Designing a nanobody against a Vibrio TetR/AcrR family regulator

The target is a Vibrio protein containing the C-terminal domain of a TetR/AcrR family transcriptional regulator. The site is a largely helical surface where aromatic and aliphatic side chains mix with charged ones.

Target sequence: MALIYNPSISVEQQLADYLLQKLDFLYHDFGMPLAKMVIGEFIRAPELSEKYLHQLQNHDDKLEQWFADAIEDRKLKMQDPAQMSSMLMCLLNGNFMWPQLVANQEIPSRERRKQIIADIVQLFLDGYRCH

The binder is a 117-residue nanobody that starts as: QVQLQESGGGLVQAGGSLRLSCKASGINLEDLVTTWYRQAPGKERELVALIFPGDIGSTVDSVKGRFTISRDNVQNTVYLEMNNLKPEDTAVYYCNAADLDDDKSYWGQGTQVTVSS

Every structure and outcome here comes from computation, and none has been measured in a lab. Residues are numbered sequentially along each chain, not by an antibody scheme. Each candidate makes substitutions in the reference, the best nanobody so far, and is compared with it.

1. The first candidate combines Ser58→Arg and Thr59→Glu in CDR2 with Asp103→Val in CDR3. Ser58 hydrogen-bonds to the target's Glu41, Thr59 grazes its Met37, and Asp103 forms salt bridges with its Lys22 and Lys62 while resting on Phe25. The binder bearing these substitutions is predicted to underperform the reference. Arg58 pairs with Glu41, Glu59 stays peripheral, and the binder's Asp102 picks up Lys62. Val103 keeps only Phe25, so the lost charge is a plausible cost, though it is not tested alone.

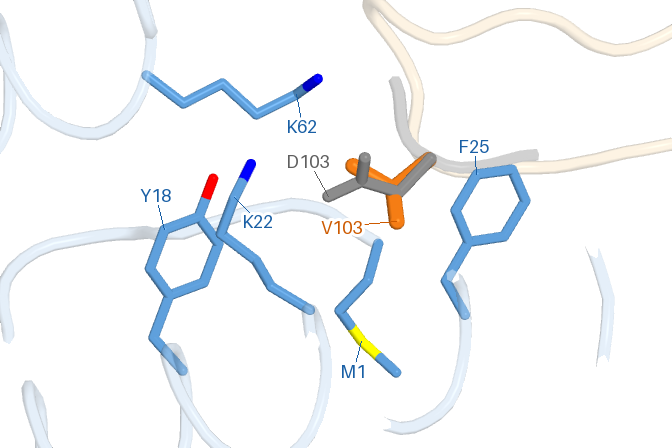
Asp103→Val near the target's Lys22, Phe25 and Lys62, with the old side chain gray, the new one orange and target residues blue. Throughout, dashed lines are the polar contacts of just the one model drawn; the text counts only contacts that most of the models share.

2. Next come Asp31→His in CDR1, Asp55→Ser in CDR2 and Ser105→Asn in CDR3. Neither aspartate has a steady partner, while Ser105 hydrogen-bonds to the target's Asp29. Set against the reference, this variant shows inferior predicted binding. Asn105 bonds to the backbone of Asp29, but His31 and Ser55 only skim the surface. The binder's Phe52 and Ile56 lose their packing against the target's Val38 and Leu48 respectively, which may outweigh the new contacts.

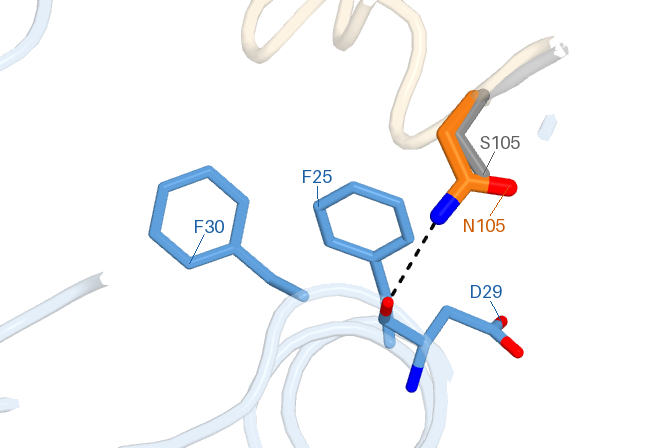
Ser105→Asn beside the target's Phe25, Asp29 and Phe30.

3. Val33→Leu lengthens a CDR1 side chain that has no steady contact with the target. Upon this substitution, the complex is predicted to form more readily. Leu33 reaches the target's Phe30 and Leu34, and the extra carbon probably buries hydrophobic surface that valine is too short to cover. This candidate becomes the reference.

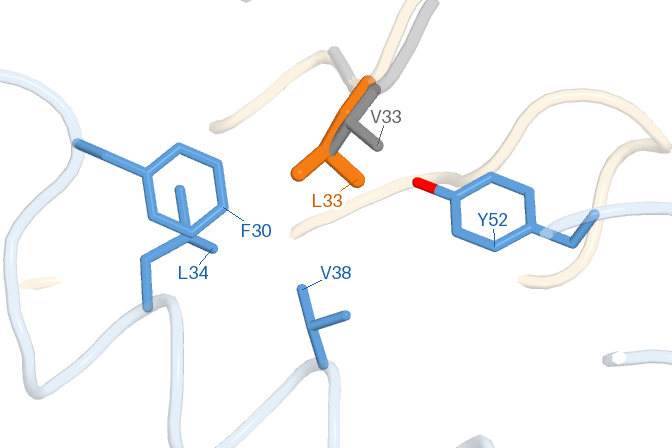
Val33→Leu among the target's Phe30, Leu34, Val38 and Tyr52.

4. Ile56→Leu moves the branch point of a CDR2 residue lying against the target's Leu48. With it in place, computed binding stays level. Leu56 meets the same partner, suggesting that either shape serves. The reference keeps isoleucine.

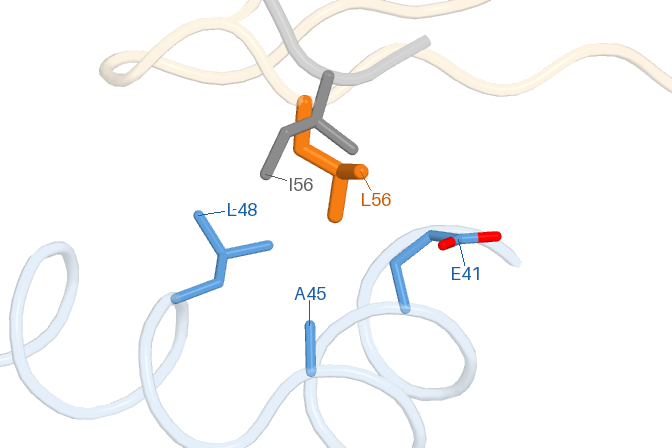
Ile56→Leu near the target's Glu41, Ala45 and Leu48.

5. Ser105→Ala removes a hydroxyl from a residue that now only brushes the target's Phe25 and Asp29. In this model, it appears to leave the binder no better or worse at binding. Ala105 is just as peripheral, and the binder's Leu100 gains a backbone hydrogen bond to the target's His59. The hydroxyl seems dispensable, but the reference is unchanged.

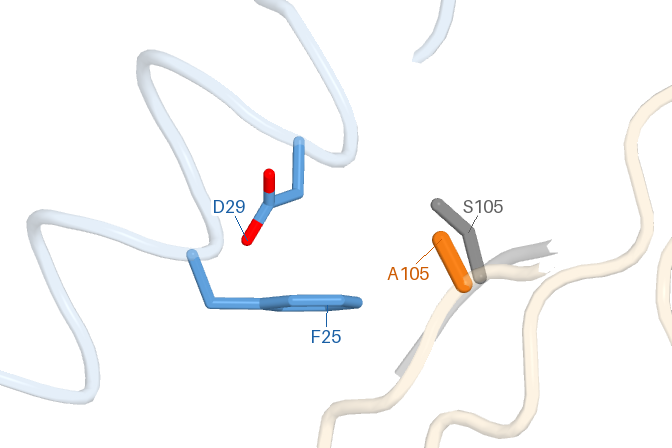
Ser105→Ala beside the target's Phe25 and Asp29.

6. Thr35→Met alters a CDR1 residue in faint contact with the target's Leu34. The binder bearing it is predicted to perform like the reference. Met35 settles more fully against Leu34, but the gain may be offset by the cost of ordering a flexible side chain. Threonine stays.

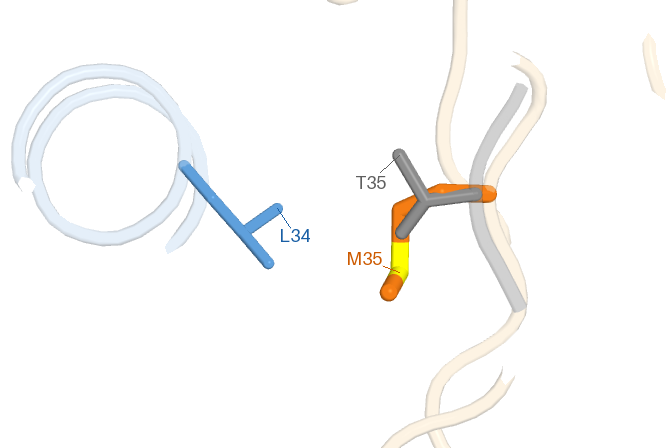
Thr35→Met next to the target's Leu34.

7. This candidate carries Pro53→Ala and Thr59→Trp in CDR2, and Asp101→Leu in CDR3. Pro53 rests on the target's Tyr52, Thr59 grazes its Met37, and Asp101 makes a backbone hydrogen bond with its Lys62. The variant's modelled binding is indistinguishable from that of the reference, which stands. Ala53 meets the target's Lys51 and makes a backbone hydrogen bond with Tyr52, Leu101 trades Lys62 for Gln55, and Trp59 stays marginal. The binder's Asp31 gains a salt bridge to Lys51 while its Val60 leaves Met37, so gains and losses may cancel.

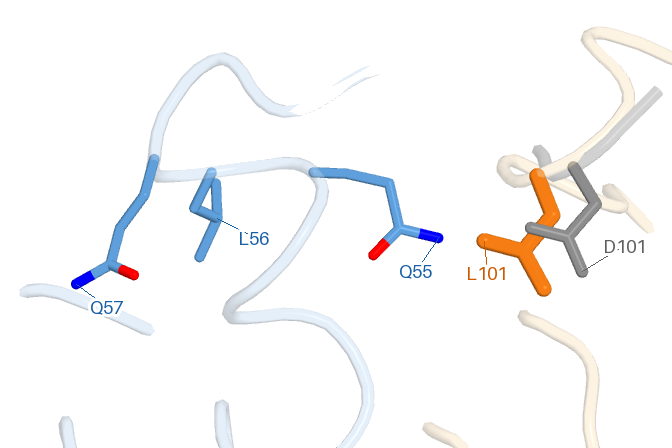
Asp101→Leu near the target's Gln55, Leu56 and Gln57.

8. Pro53→Met and Thr59→Ile are joined by Lys104→Met in CDR3. Pro53 lies against the target's Tyr52, while Thr59 skims its Met37 and Lys104 its Met1 and Phe25. Upon these substitutions, the complex is expected to form as readily as before. Each new residue repeats the old contacts, so the added hydrophobic surface apparently finds nothing more to cover. None is kept.

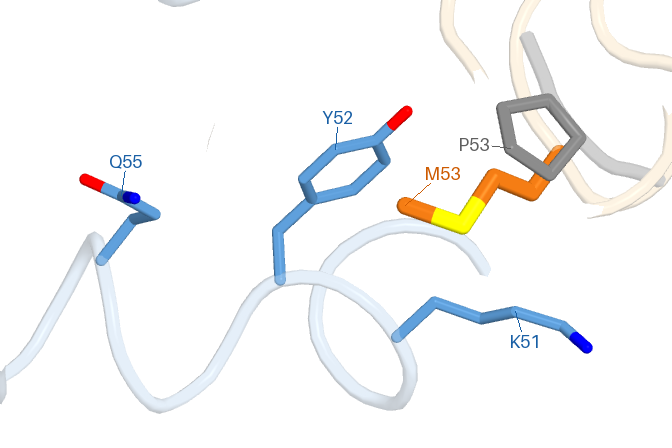
Pro53→Met beside the target's Lys51, Tyr52 and Gln55.

9. Leu50→Val shortens a CDR2 side chain that sits against the target's Leu34 and Met37. With valine in place, predicted binding holds steady. Val50 keeps both partners, and the binder's Leu33 now also reaches the target's Val38, perhaps making up for the lost bulk. The reference retains Leu50.

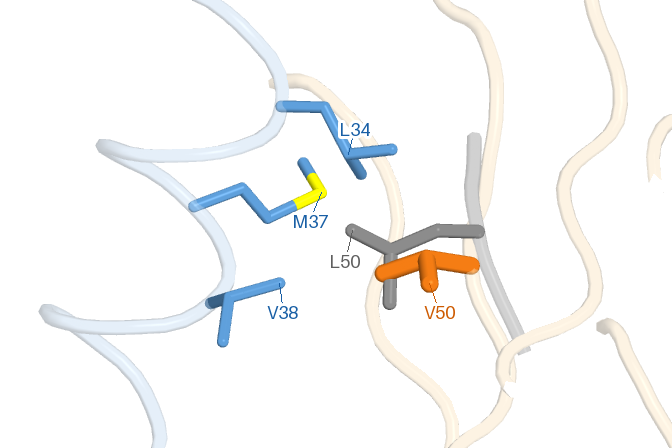
Leu50→Val among the target's Leu34, Met37 and Val38.

10. Leu33→Lys comes with Asp102→Phe and Lys104→Ala in CDR3. Leu33 covers the target's Phe30 and Leu34, Asp102 shares a backbone hydrogen bond with its Met1, and Lys104 brushes Met1 and Phe25. In this model, the combination appears to leave the binder far worse at binding. Lys33 keeps only Phe30, Phe102 trades Met1 for Phe25 and Phe30, and Ala104 stays marginal. The binder's Asp103 gains a salt bridge to the target's Lys62, but its Phe52, Ala98 and Asp101 all lose contacts. A charge on the hydrophobic patch is a likely culprit, though crowding by Phe102 could contribute.

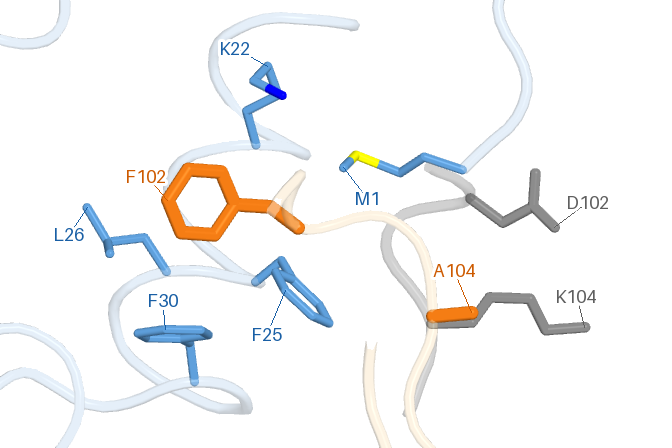
Asp102→Phe and Lys104→Ala near the target's Met1, Lys22, Phe25 and Phe30, with the old binder laid onto the new pose.

11. Here Ile56→Leu accompanies Ala98→Ile and Leu100→Asn in CDR3. Ile56 touches the target's Leu48, Ala98 its Phe30, and Leu100 its Phe25 and Phe30. The binder bearing all three is predicted to outperform the reference, and takes its place. Ile98 now spans both phenylalanines, while Asn100 hydrogen-bonds to the target's Tyr52 and lies against its Leu56. The binder's Leu33 also reaches that tyrosine, and its Asp31 gains a salt bridge to the target's Lys51 and a backbone hydrogen bond with Gln55. Ile56→Leu keeps its Leu48 contact and was neutral alone, so the CDR3 pair probably drives the gain, with isoleucine taking over the aromatic patch as asparagine adds a polar bond.

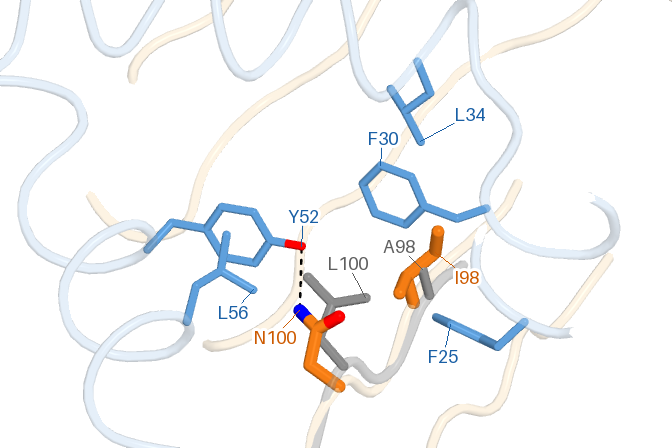
Leu100→Asn and Ala98→Ile among the target's Phe25, Phe30, Tyr52 and Leu56.

12. Asp102→Glu lengthens an acidic residue that has no steady partner in the new reference. Compared with it, the variant shows indistinguishable computed binding. Glu102 makes a backbone hydrogen bond with the target's Met1 and a salt bridge with its Lys62. Such polar contacts may gain little over contact with water. Aspartate stays.

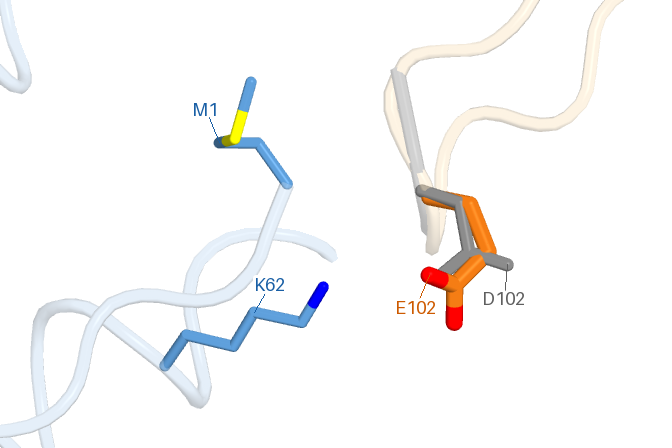
Asp102→Glu near the target's Met1 and Lys62.

13. Leu33→Met, Leu56→Asn and Asp103→Ile alter all three CDRs. Leu33 touches the target's Phe30, Leu34 and Tyr52, the binder's Leu56 meets the target's Leu48, and Asp103 pairs with Lys22 while resting on Phe25. Upon these substitutions, the complex is predicted to form less readily. Met33 swaps Tyr52 for Val38, Asn56 sets a polar group against Leu48, and Ile103 touches Met1, Phe25 and His59 but gives up the salt bridge. The binder's Asp31 and Pro53 also lose the target's Lys51. As in candidate 1, removing the charge at 103 may hurt, but the causes cannot be separated.

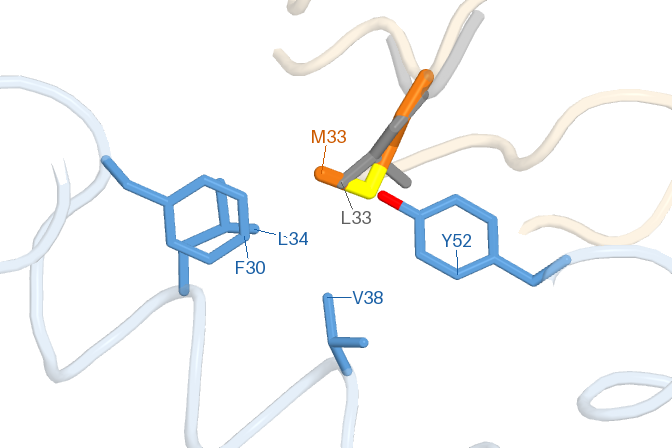
Leu33→Met among the target's Phe30, Leu34, Val38 and Tyr52.

14. Leu50→Tyr puts an aromatic ring where leucine meets the target's Leu34 and Met37. With it in place, modelled binding falls sharply. Tyr50 keeps both partners and even hydrogen-bonds to the target's Glu41, but the binder's Asp31 and Pro53 lose Lys51, and its Phe52 loses Ser49. Since valine was tolerated here, the ring is probably too bulky and shifts the neighboring loops.

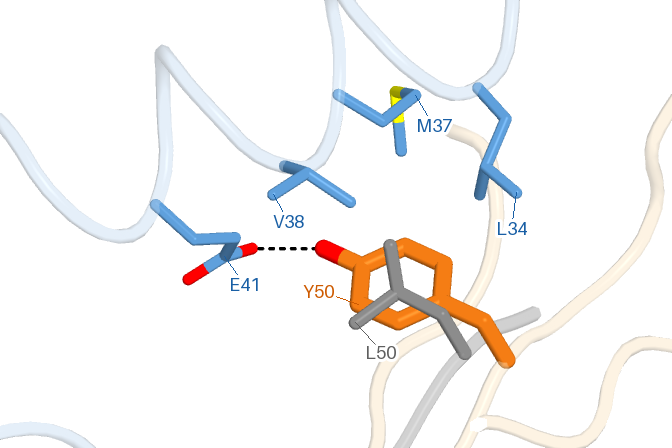
Leu50→Tyr beside the target's Leu34, Met37, Val38 and Glu41.

15. Leu33→Arg is combined with Phe52→Ile and Ser58→Ala in CDR2. Leu33 covers the target's Phe30, Leu34 and Tyr52; Phe52 nestles among its Val38, Glu41, Phe42, Ser49 and Tyr52; and Ser58 hydrogen-bonds to Glu41. In this model, the three appear to leave the binder far worse at binding. The complex is too uncertain for new contacts to be read. Adding a charge at 33, removing a well-surrounded ring and deleting a hydrogen bond could each contribute.

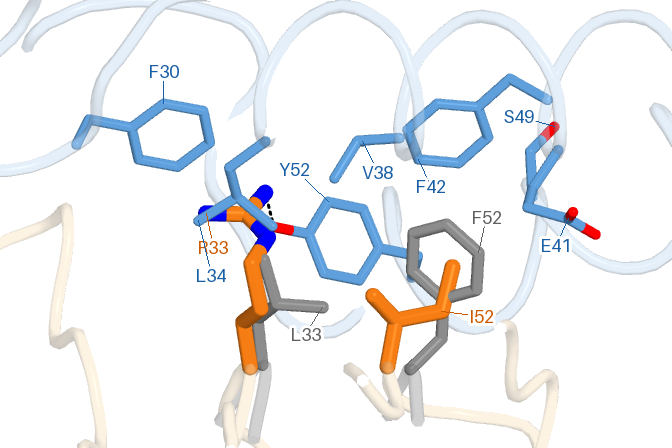
Leu33→Arg and Phe52→Ile with the target's Phe30, Leu34, Val38, Glu41, Phe42 and Tyr52.

16. Ser105→Ala is tried on the current reference, where serine still only grazes the target's Phe25 and Asp29. The binder bearing it is expected to perform like the reference. Ala105 leans on Asp29, and once more the hydroxyl seems to matter little. Serine is retained.

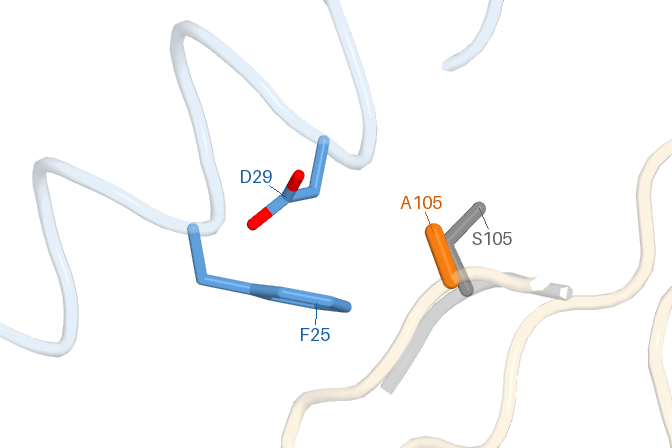
Ser105→Ala next to the target's Phe25 and Asp29.

17. Thr35→Leu enlarges a residue that now sits against the target's Leu34. Set against the reference, the variant shows inferior predicted binding and is dropped. Leu35 keeps that contact, but the binder's Leu50 loses it, and its Asp31 loses the salt bridge to the target's Lys51. Branched leucine may crowd a spot where flexible methionine could adapt, although methionine was tried on an earlier reference.

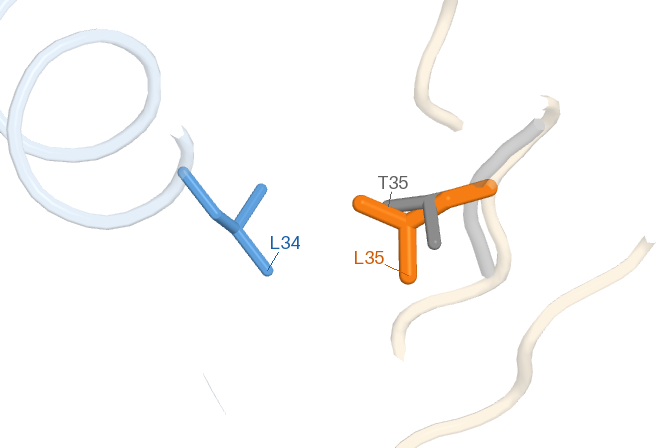
Thr35→Leu beside the target's Leu34.

The best design is candidate 11, which carries Val33→Leu, Ile56→Leu, Ala98→Ile and Leu100→Asn. It is predicted to bind far better than the starting nanobody, with a confidently modelled interface.

Final sequence: QVQLQESGGGLVQAGGSLRLSCKASGINLEDLLTTWYRQAPGKERELVALIFPGDLGSTVDSVKGRFTISRDNVQNTVYLEMNNLKPEDTAVYYCNAIDNDDDKSYWGQGTQVTVSS

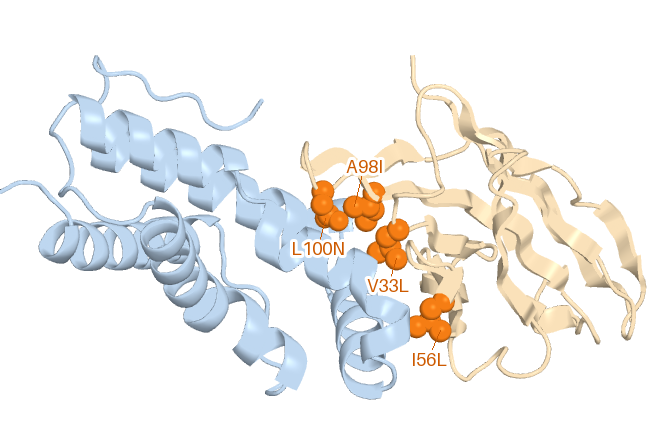
The whole final complex, with the target pale blue, the binder pale orange and the side chains that differ from the start as orange spheres.

The predictions favor a binder that covers the target's hydrophobic surface with well-sized nonpolar side chains. Leucine at 33 suits the target's Phe30, Leu34 and Tyr52, and is the only substitution that helps when tested alone. Isoleucine at 98 covers the target's Phe25 and Phe30, paired with asparagine at 100 to hydrogen-bond with its Tyr52. Framework Leu47 and a leucine or valine at 50 cover the target's Leu34 and Met37. The binder's Phe52 sits among the target's Val38, Phe42 and Tyr52, and leucine or isoleucine at 56 meets its Leu48.

Around this core, the favored design keeps polar partners: Asp31 for the target's Lys51, Ser58 for its Glu41 and Asp103 for its Lys22, though none is tested alone. Binder positions 53, 59 and 104 look tolerant, as do glutamate at 102 and alanine at 105. The predictions argue against tyrosine at 50 and leucine at 35 and, on evidence from combined substitutions only, against a positive charge at 33, losing the ring at 52 or making 103 hydrophobic. A new contact appears to be worth little if it displaces those already in place.